# Designing a nanobody against a MoaD/ThiS family protein

The target is a MoaD/ThiS family protein from Bacteroidota: MSVSVHYHGILADIAHRFSETYEVVSSTENLLQQLYEKYPEAKKYVFRIALNNCMISDNSKVSDGDTIDLIPPFPGG

The starting nanobody, numbered sequentially rather than by an antibody scheme: QVQLVESGGGLVQVGGSLRLSCVVSGSTFSGAWVGWYRQAPGKRREMVADILPDGKAFYAGSVKGRFTISRDNAKKTSYLQMNNVKPEDTGVYYCRLYNYGDYWGQGTQVTVSS

Computed backbone of the complex, before any changes:
Amino acid sequence: MSVSVHYHGILADIAHRFSETYEVVSSTENLLQQLYEKYPEAKKYVFRIALNNCMISDNSKVSDGDTIDLIPPFPGG
Amino acid sequence: QVQLVESGGGLVQVGGSLRLSCVVSGSTFSGAWVGWYRQAPGKRREMVADILPDGKAFYAGSVKGRFTISRDNAKKTSYLQMNNVKPEDTGVYYCRLYNYGDYWGQGTQVTVSS
């Protein structure tokens, strides 16, 4: 299973990259848990989640080949 | 001072198309986030689409595949192309500019007739 995660604004600075692949992601909530384990500083920030370019507000299923964008409410610069 | 002027609203038949425009003055545009929101009577204002400075676009699930947001940095303008419109698309459409400040236009009415 391969999920592309794209980091925007300050999140790209925290991760030191614009994107990376996660191999086992069952849901957007599960992705957030993995994100916070890998990048604890991300917990300081509020951000929005897009699943395949669709903004979501609830926990959503994630499938192989999905793209997730993590988007802060303010441009990170 | 920053001004956002929406245009292109009006009456459109179910299944039809309409293009909205948002012209921005008094602010830097090319580095700004641009969004389109809508509000139907008795409902909360909801996100329709966002476009980032690099041109990457994001959509509400209810409009994905039917609407397209775009920007022309040279004209300081964002467009919302509305295709295959439905009665639930009726509402006032607002442009939002987000940079060092958070700015809203006055809105343009879209009415979808059955």

All structures and outcomes here are computed predictions, unverified by experiment.

## Round 1

Is tryptophan 33 to phenylalanine, in the binder's CDR1, tolerated without loss of affinity? Yes, and predicted affinity even improves. Trp33 rests against target Ile71, Pro72 and Pro75. Phenylalanine trades Pro72 for Pro73 and Phe74, although binder Tyr98 loses touch with target Pro75. The smaller ring seems to fit this nonpolar loop better, and the variant becomes the parent for the next substitution.

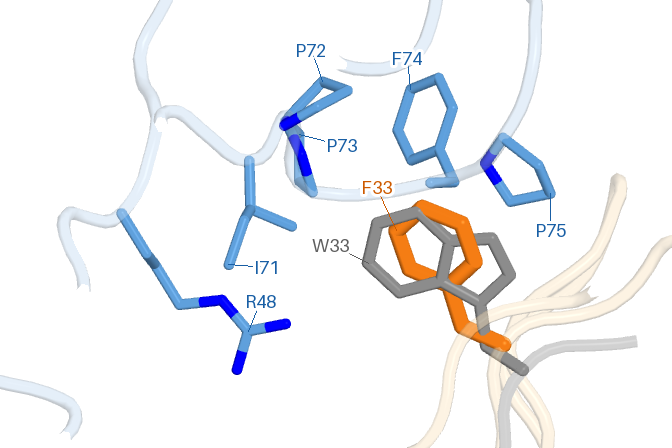
Tryptophan 33 (gray) to phenylalanine (orange), with target Arg48 and Ile71 through Pro75 (blue). In every panel, a dashed line is a polar contact in that particular model; only those that persist from model to model count as bonds in the text.

## Round 2

Would phenylalanine 58 to valine, in CDR2, make binding worse or better? Far worse, the prediction says. Phe58 lies across target Ala50, Asn53, Met55, Asp69 and Ile71. With valine, no reliable bound arrangement emerges, perhaps because a short, branched side chain cannot cover so broad a patch.

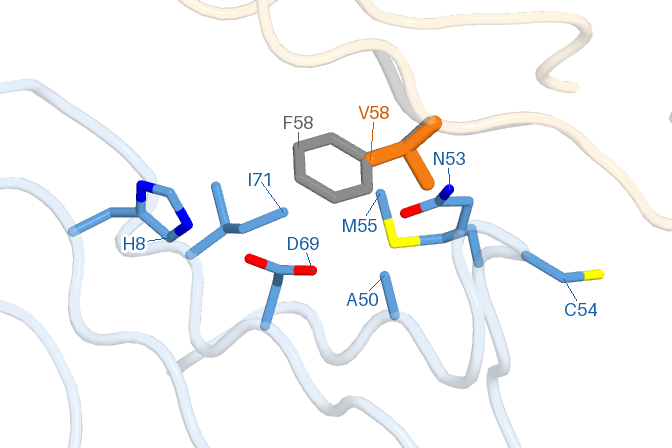
Phenylalanine 58 to valine, with target residues including Ala50, Met55 and Ile71.

## Round 3

Is there any binding benefit from phenylalanine 33 to serine, in CDR1? None, it is a predicted liability. Serine keeps no lasting hold on the target, suggesting that a small polar group cannot replace a ring against Ile71 and the target's proline-rich loop.

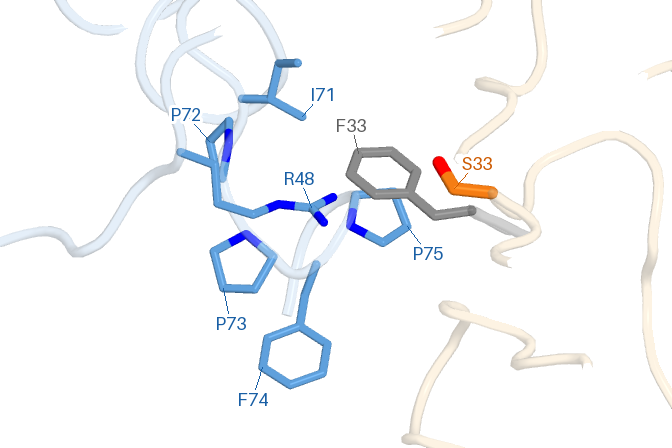
Phenylalanine 33 to serine, with target Arg48 and Ile71 through Pro75.

## Round 4

Does affinity survive glycine 101 to aspartate, in CDR3? Yes, it is even predicted to rise, and Asp101 joins the parent. Neither residue makes steady contact with the target, so direct contacts do not explain the gain.

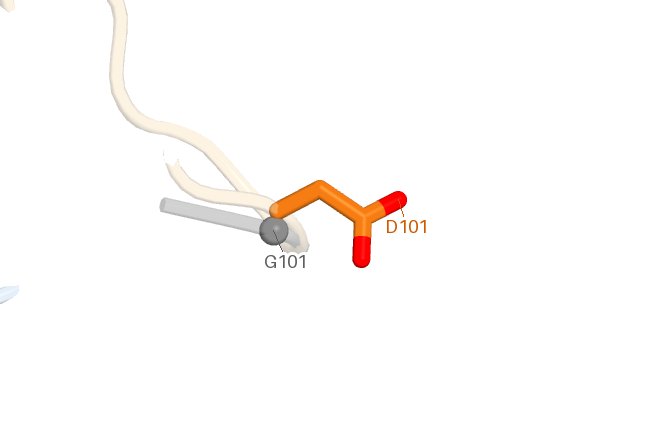
Glycine 101 to aspartate, with no target residue near enough to draw.

## Round 5

Would alanine 32 to serine, in CDR1, weaken binding or strengthen it? Neither: predicted binding is about the same, and the parent keeps alanine. Both residues only graze target Pro75, so the added hydroxyl probably has little to act on.

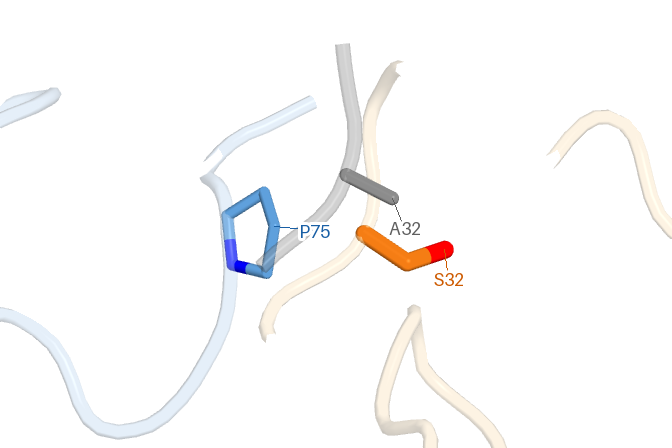
Alanine 32 to serine, beside target Pro75.

## Round 6

Does binding gain anything from aspartate 50 to glutamine, in CDR2? No, it is predicted to suffer badly. Asp50 forms a salt bridge with target Arg48, whereas neutral glutamine merely brushes Arg48 and Ile71. Binder Met47 now leans on that arginine, but apparently cannot make up for the lost charge pair.

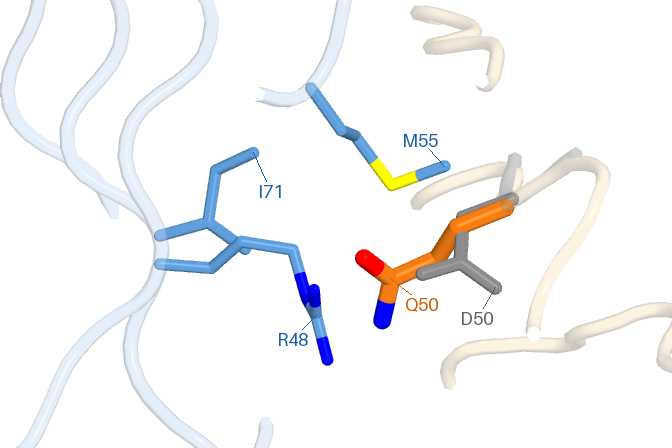
Aspartate 50 to glutamine, with target Arg48, Met55 and Ile71.

## Round 7

Is asparagine 99 to aspartate, in CDR3, tolerated? Yes, with predicted affinity essentially unchanged. Asn99's faint contact with target Phe74 and Pro75 disappears, while binder Phe33 picks up target Pro72 and Pro73, and binder Tyr100 meets target Phe74. The shifts bring no clear advantage, and the parent keeps asparagine.

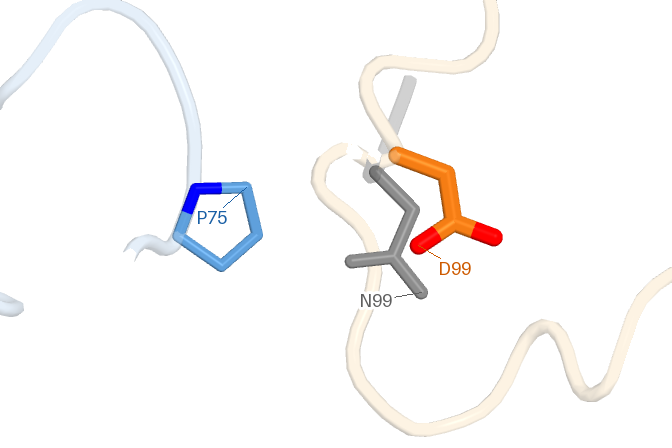
Asparagine 99 to aspartate, near target Pro75.

## Round 8

Would phenylalanine 33 to glutamine make this a worse binder or a better one? Worse, as modelled. The parent's ring sits against target Ile71, Phe74 and Pro75, while glutamine only skims Arg48, Pro72 and Pro73. Though longer than serine, it likewise seems to lack the necessary nonpolar surface.

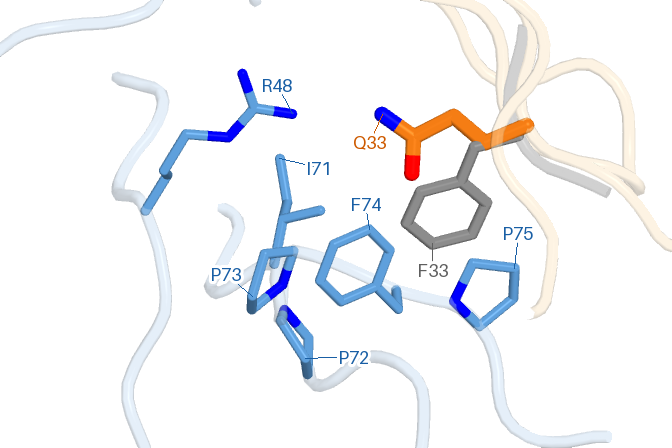
Phenylalanine 33 to glutamine, with target Arg48 and Ile71 through Pro75.

## Round 9

Is there any benefit from tyrosine 98 to alanine, in CDR3? Yes, a large predicted benefit, and this becomes the parent. Tyr98 hydrogen-bonds to target Arg48 and touches Phe74, and alanine keeps only the latter contact. Binder Phe33 now reaches target Pro73, and binder Arg96 hydrogen-bonds to that proline's backbone, despite approaching the like charge of target Arg48. Removing bulk may let the target loop settle closer.

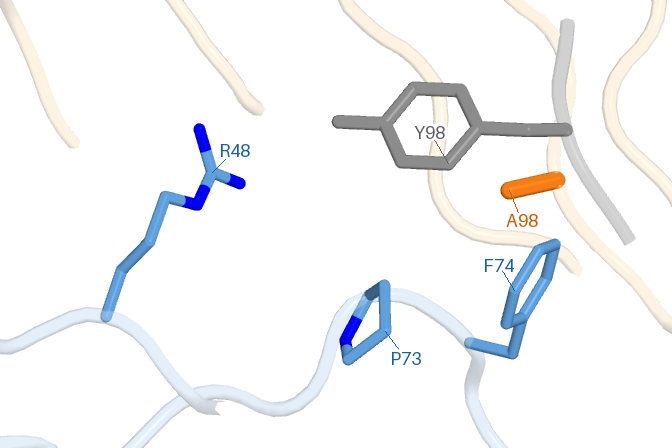
Tyrosine 98 to alanine, with target Arg48, Pro73 and Phe74.

## Round 10

Can the binder take phenylalanine 58 to leucine without losing affinity? No, predicted affinity falls sharply. Leucine retains the ring's partners except target Asp69, while binder Phe33 gains target Pro72 and binder Leu52 gains target Ile71. These modest changes hardly explain so large a drop, but together with valine the result suggests that a broad, flat ring matters here.

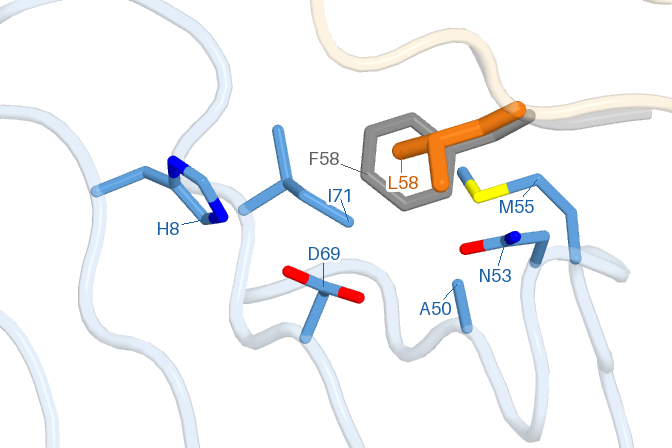
Phenylalanine 58 to leucine, with target residues including Met55, Asp69 and Ile71.

## Round 11

Would alanine 98 to leucine hurt binding or help it? It is predicted to hurt. Leucine still touches target Phe74, but binder Asp102 no longer does. Binder Phe33 slips from target Pro73 to Pro72, and binder Arg96 loses its hydrogen bond to the target backbone. Like tyrosine, leucine may crowd the loop away from neighboring side chains.

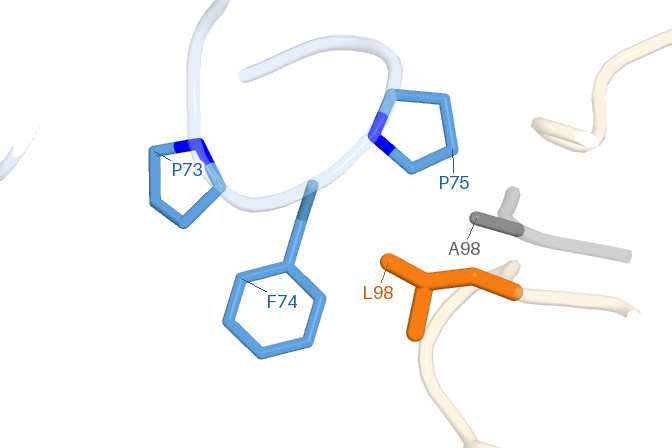
Alanine 98 to leucine, with target Pro73, Phe74 and Pro75.

## Round 12

Does leucine 52 to proline, in CDR2, offer any binding benefit? None, it is a severe predicted liability. Leu52 rests on target His8, and the proline variant cannot be placed on the target with confidence. Proline restricts the backbone and lacks an amide hydrogen, so it may distort CDR2.

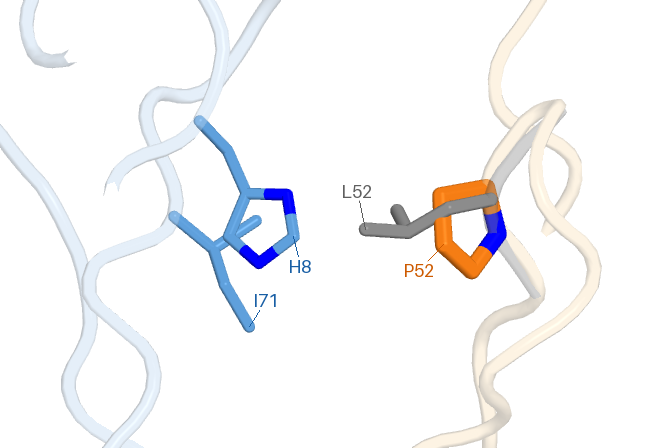
Leucine 52 to proline, overlaid on the parent's pose, with target His8 and Ile71.

## Round 13

Is leucine 52 to phenylalanine tolerated without loss of affinity? No, the computed loss is large. Again no convincing complex emerges, leaving no new contacts to interpret. The space beside target His8 may suit leucine's shape but be too tight for an aromatic ring.

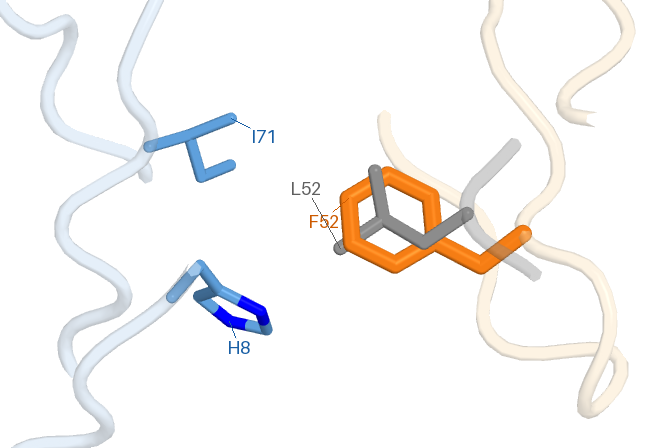
Leucine 52 to phenylalanine, with target His8 and Ile71.

## Round 14

Would aspartate 50 to lysine make binding worse or better? Far worse by prediction, with no dependable binding geometry. Lysine puts a positive charge where aspartate pairs with target Arg48. Since neutral glutamine also fares badly, the negative charge itself appears important.

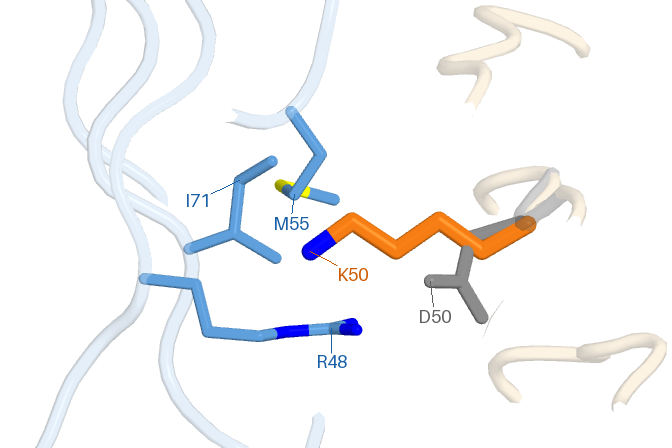
Aspartate 50 to lysine, overlaid on the parent's pose, with target Arg48, Met55 and Ile71.

## Round 15

Is anything gained from phenylalanine 33 to leucine? No, binding is expected to weaken. Of the ring's target partners, Ile71, Pro73, Phe74 and Pro75, leucine keeps only Pro75. Binder Arg96 loses its hydrogen bond, and binder Ala98 and Asp102 part from target Phe74. Being hydrophobic seems insufficient without a ring's breadth.

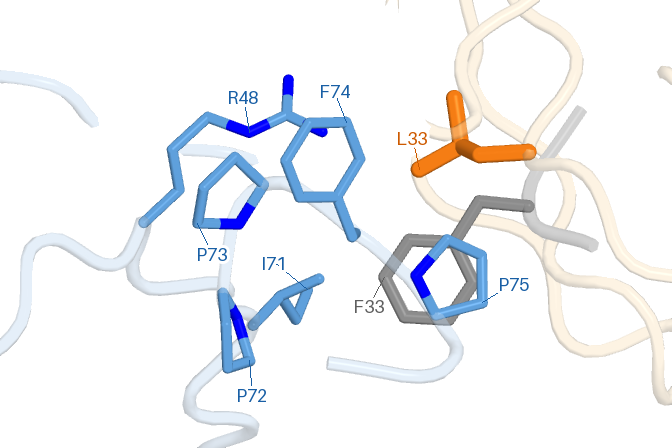
Phenylalanine 33 to leucine, with target Arg48 and Ile71 through Pro75.

## Round 16

Does affinity hold up after aspartate 102 to phenylalanine, in CDR3? Yes, modelled affinity even improves, making this the parent. Both side chains lie against target Phe74, but an aromatic ring is probably a better partner for it than a carboxylate. The gain comes even though binder Arg96 gives up its hydrogen bond to target Pro73.

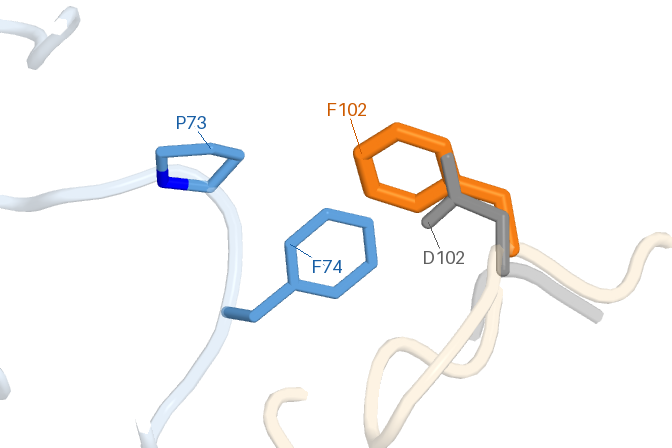
Aspartate 102 to phenylalanine, with target Pro73 and Phe74.

## Round 17

Would phenylalanine 33 to tyrosine leave binding worse or better? Neither, as predicted, so the parent keeps phenylalanine. Tyrosine covers the same target residues, Ile71, Pro73, Phe74 and Pro75, suggesting that the ring does the work and the hydroxyl is simply accommodated.

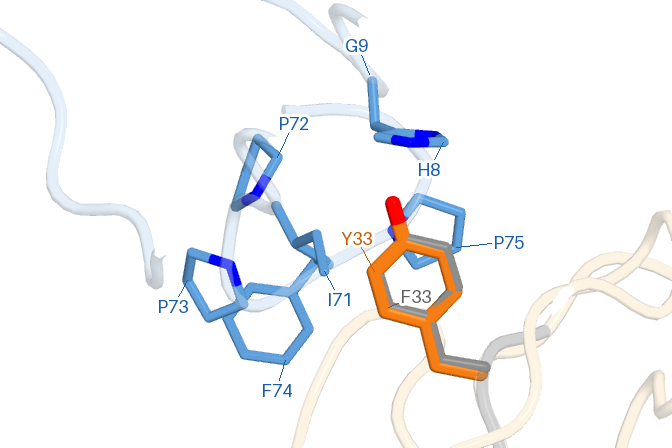
Phenylalanine 33 to tyrosine, with target His8, Gly9 and Ile71 through Pro75.

## What this target wants from a binder

The best design, from round 16, combines tryptophan 33 to phenylalanine, tyrosine 98 to alanine, glycine 101 to aspartate and aspartate 102 to phenylalanine. Its complex is modelled with confidence, and it is predicted to bind far better than the starting nanobody.

Its sequence is: QVQLVESGGGLVQVGGSLRLSCVVSGSTFSGAFVGWYRQAPGKRREMVADILPDGKAFYAGSVKGRFTISRDNAKKTSYLQMNNVKPEDTGVYYCRLANYDFYWGQGTQVTVSS

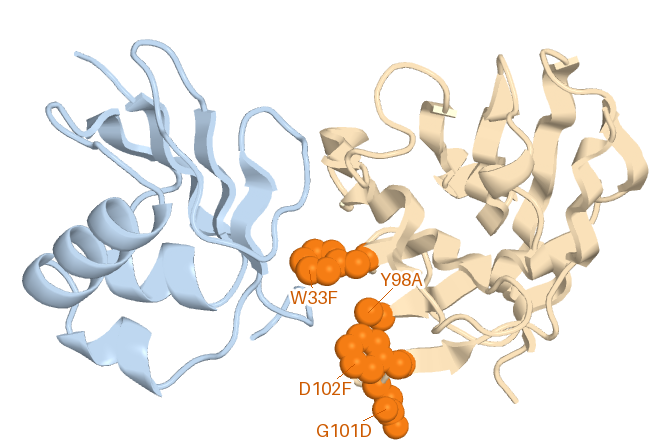
The final complex, with the target pale blue, the binder pale orange and the substituted side chains as orange spheres.

In CDR2, the predictions favor a negative charge at position 50 facing target Arg48, leucine at 52 against target His8, and phenylalanine at 58 over the target patch around Met55 and Ile71. Other contacts surround these, though no substitution tests them. Binder Lys56 forms a salt bridge with target Asp69, and binder Tyr59 pairs backbone to backbone with target Asn53 and Met55. From the framework, Tyr37 hydrogen-bonds to target Arg48, Met47 touches target Met55, and Lys64 hydrogen-bonds to the backbone of target Asn52.

Against the target's Pro72 to Pro75 loop, the predictions favor phenylalanine or tyrosine at binder position 33, a small alanine at 98 and phenylalanine at 102. They also prefer aspartate to glycine at 101, for no evident reason, and are indifferent to the conservative substitutions tried at 32 and 99.

They argue against removing or reversing the charge at 50, proline or phenylalanine at 52, smaller aliphatic side chains at 58, nonaromatic side chains or the larger tryptophan at 33, and bulk at 98.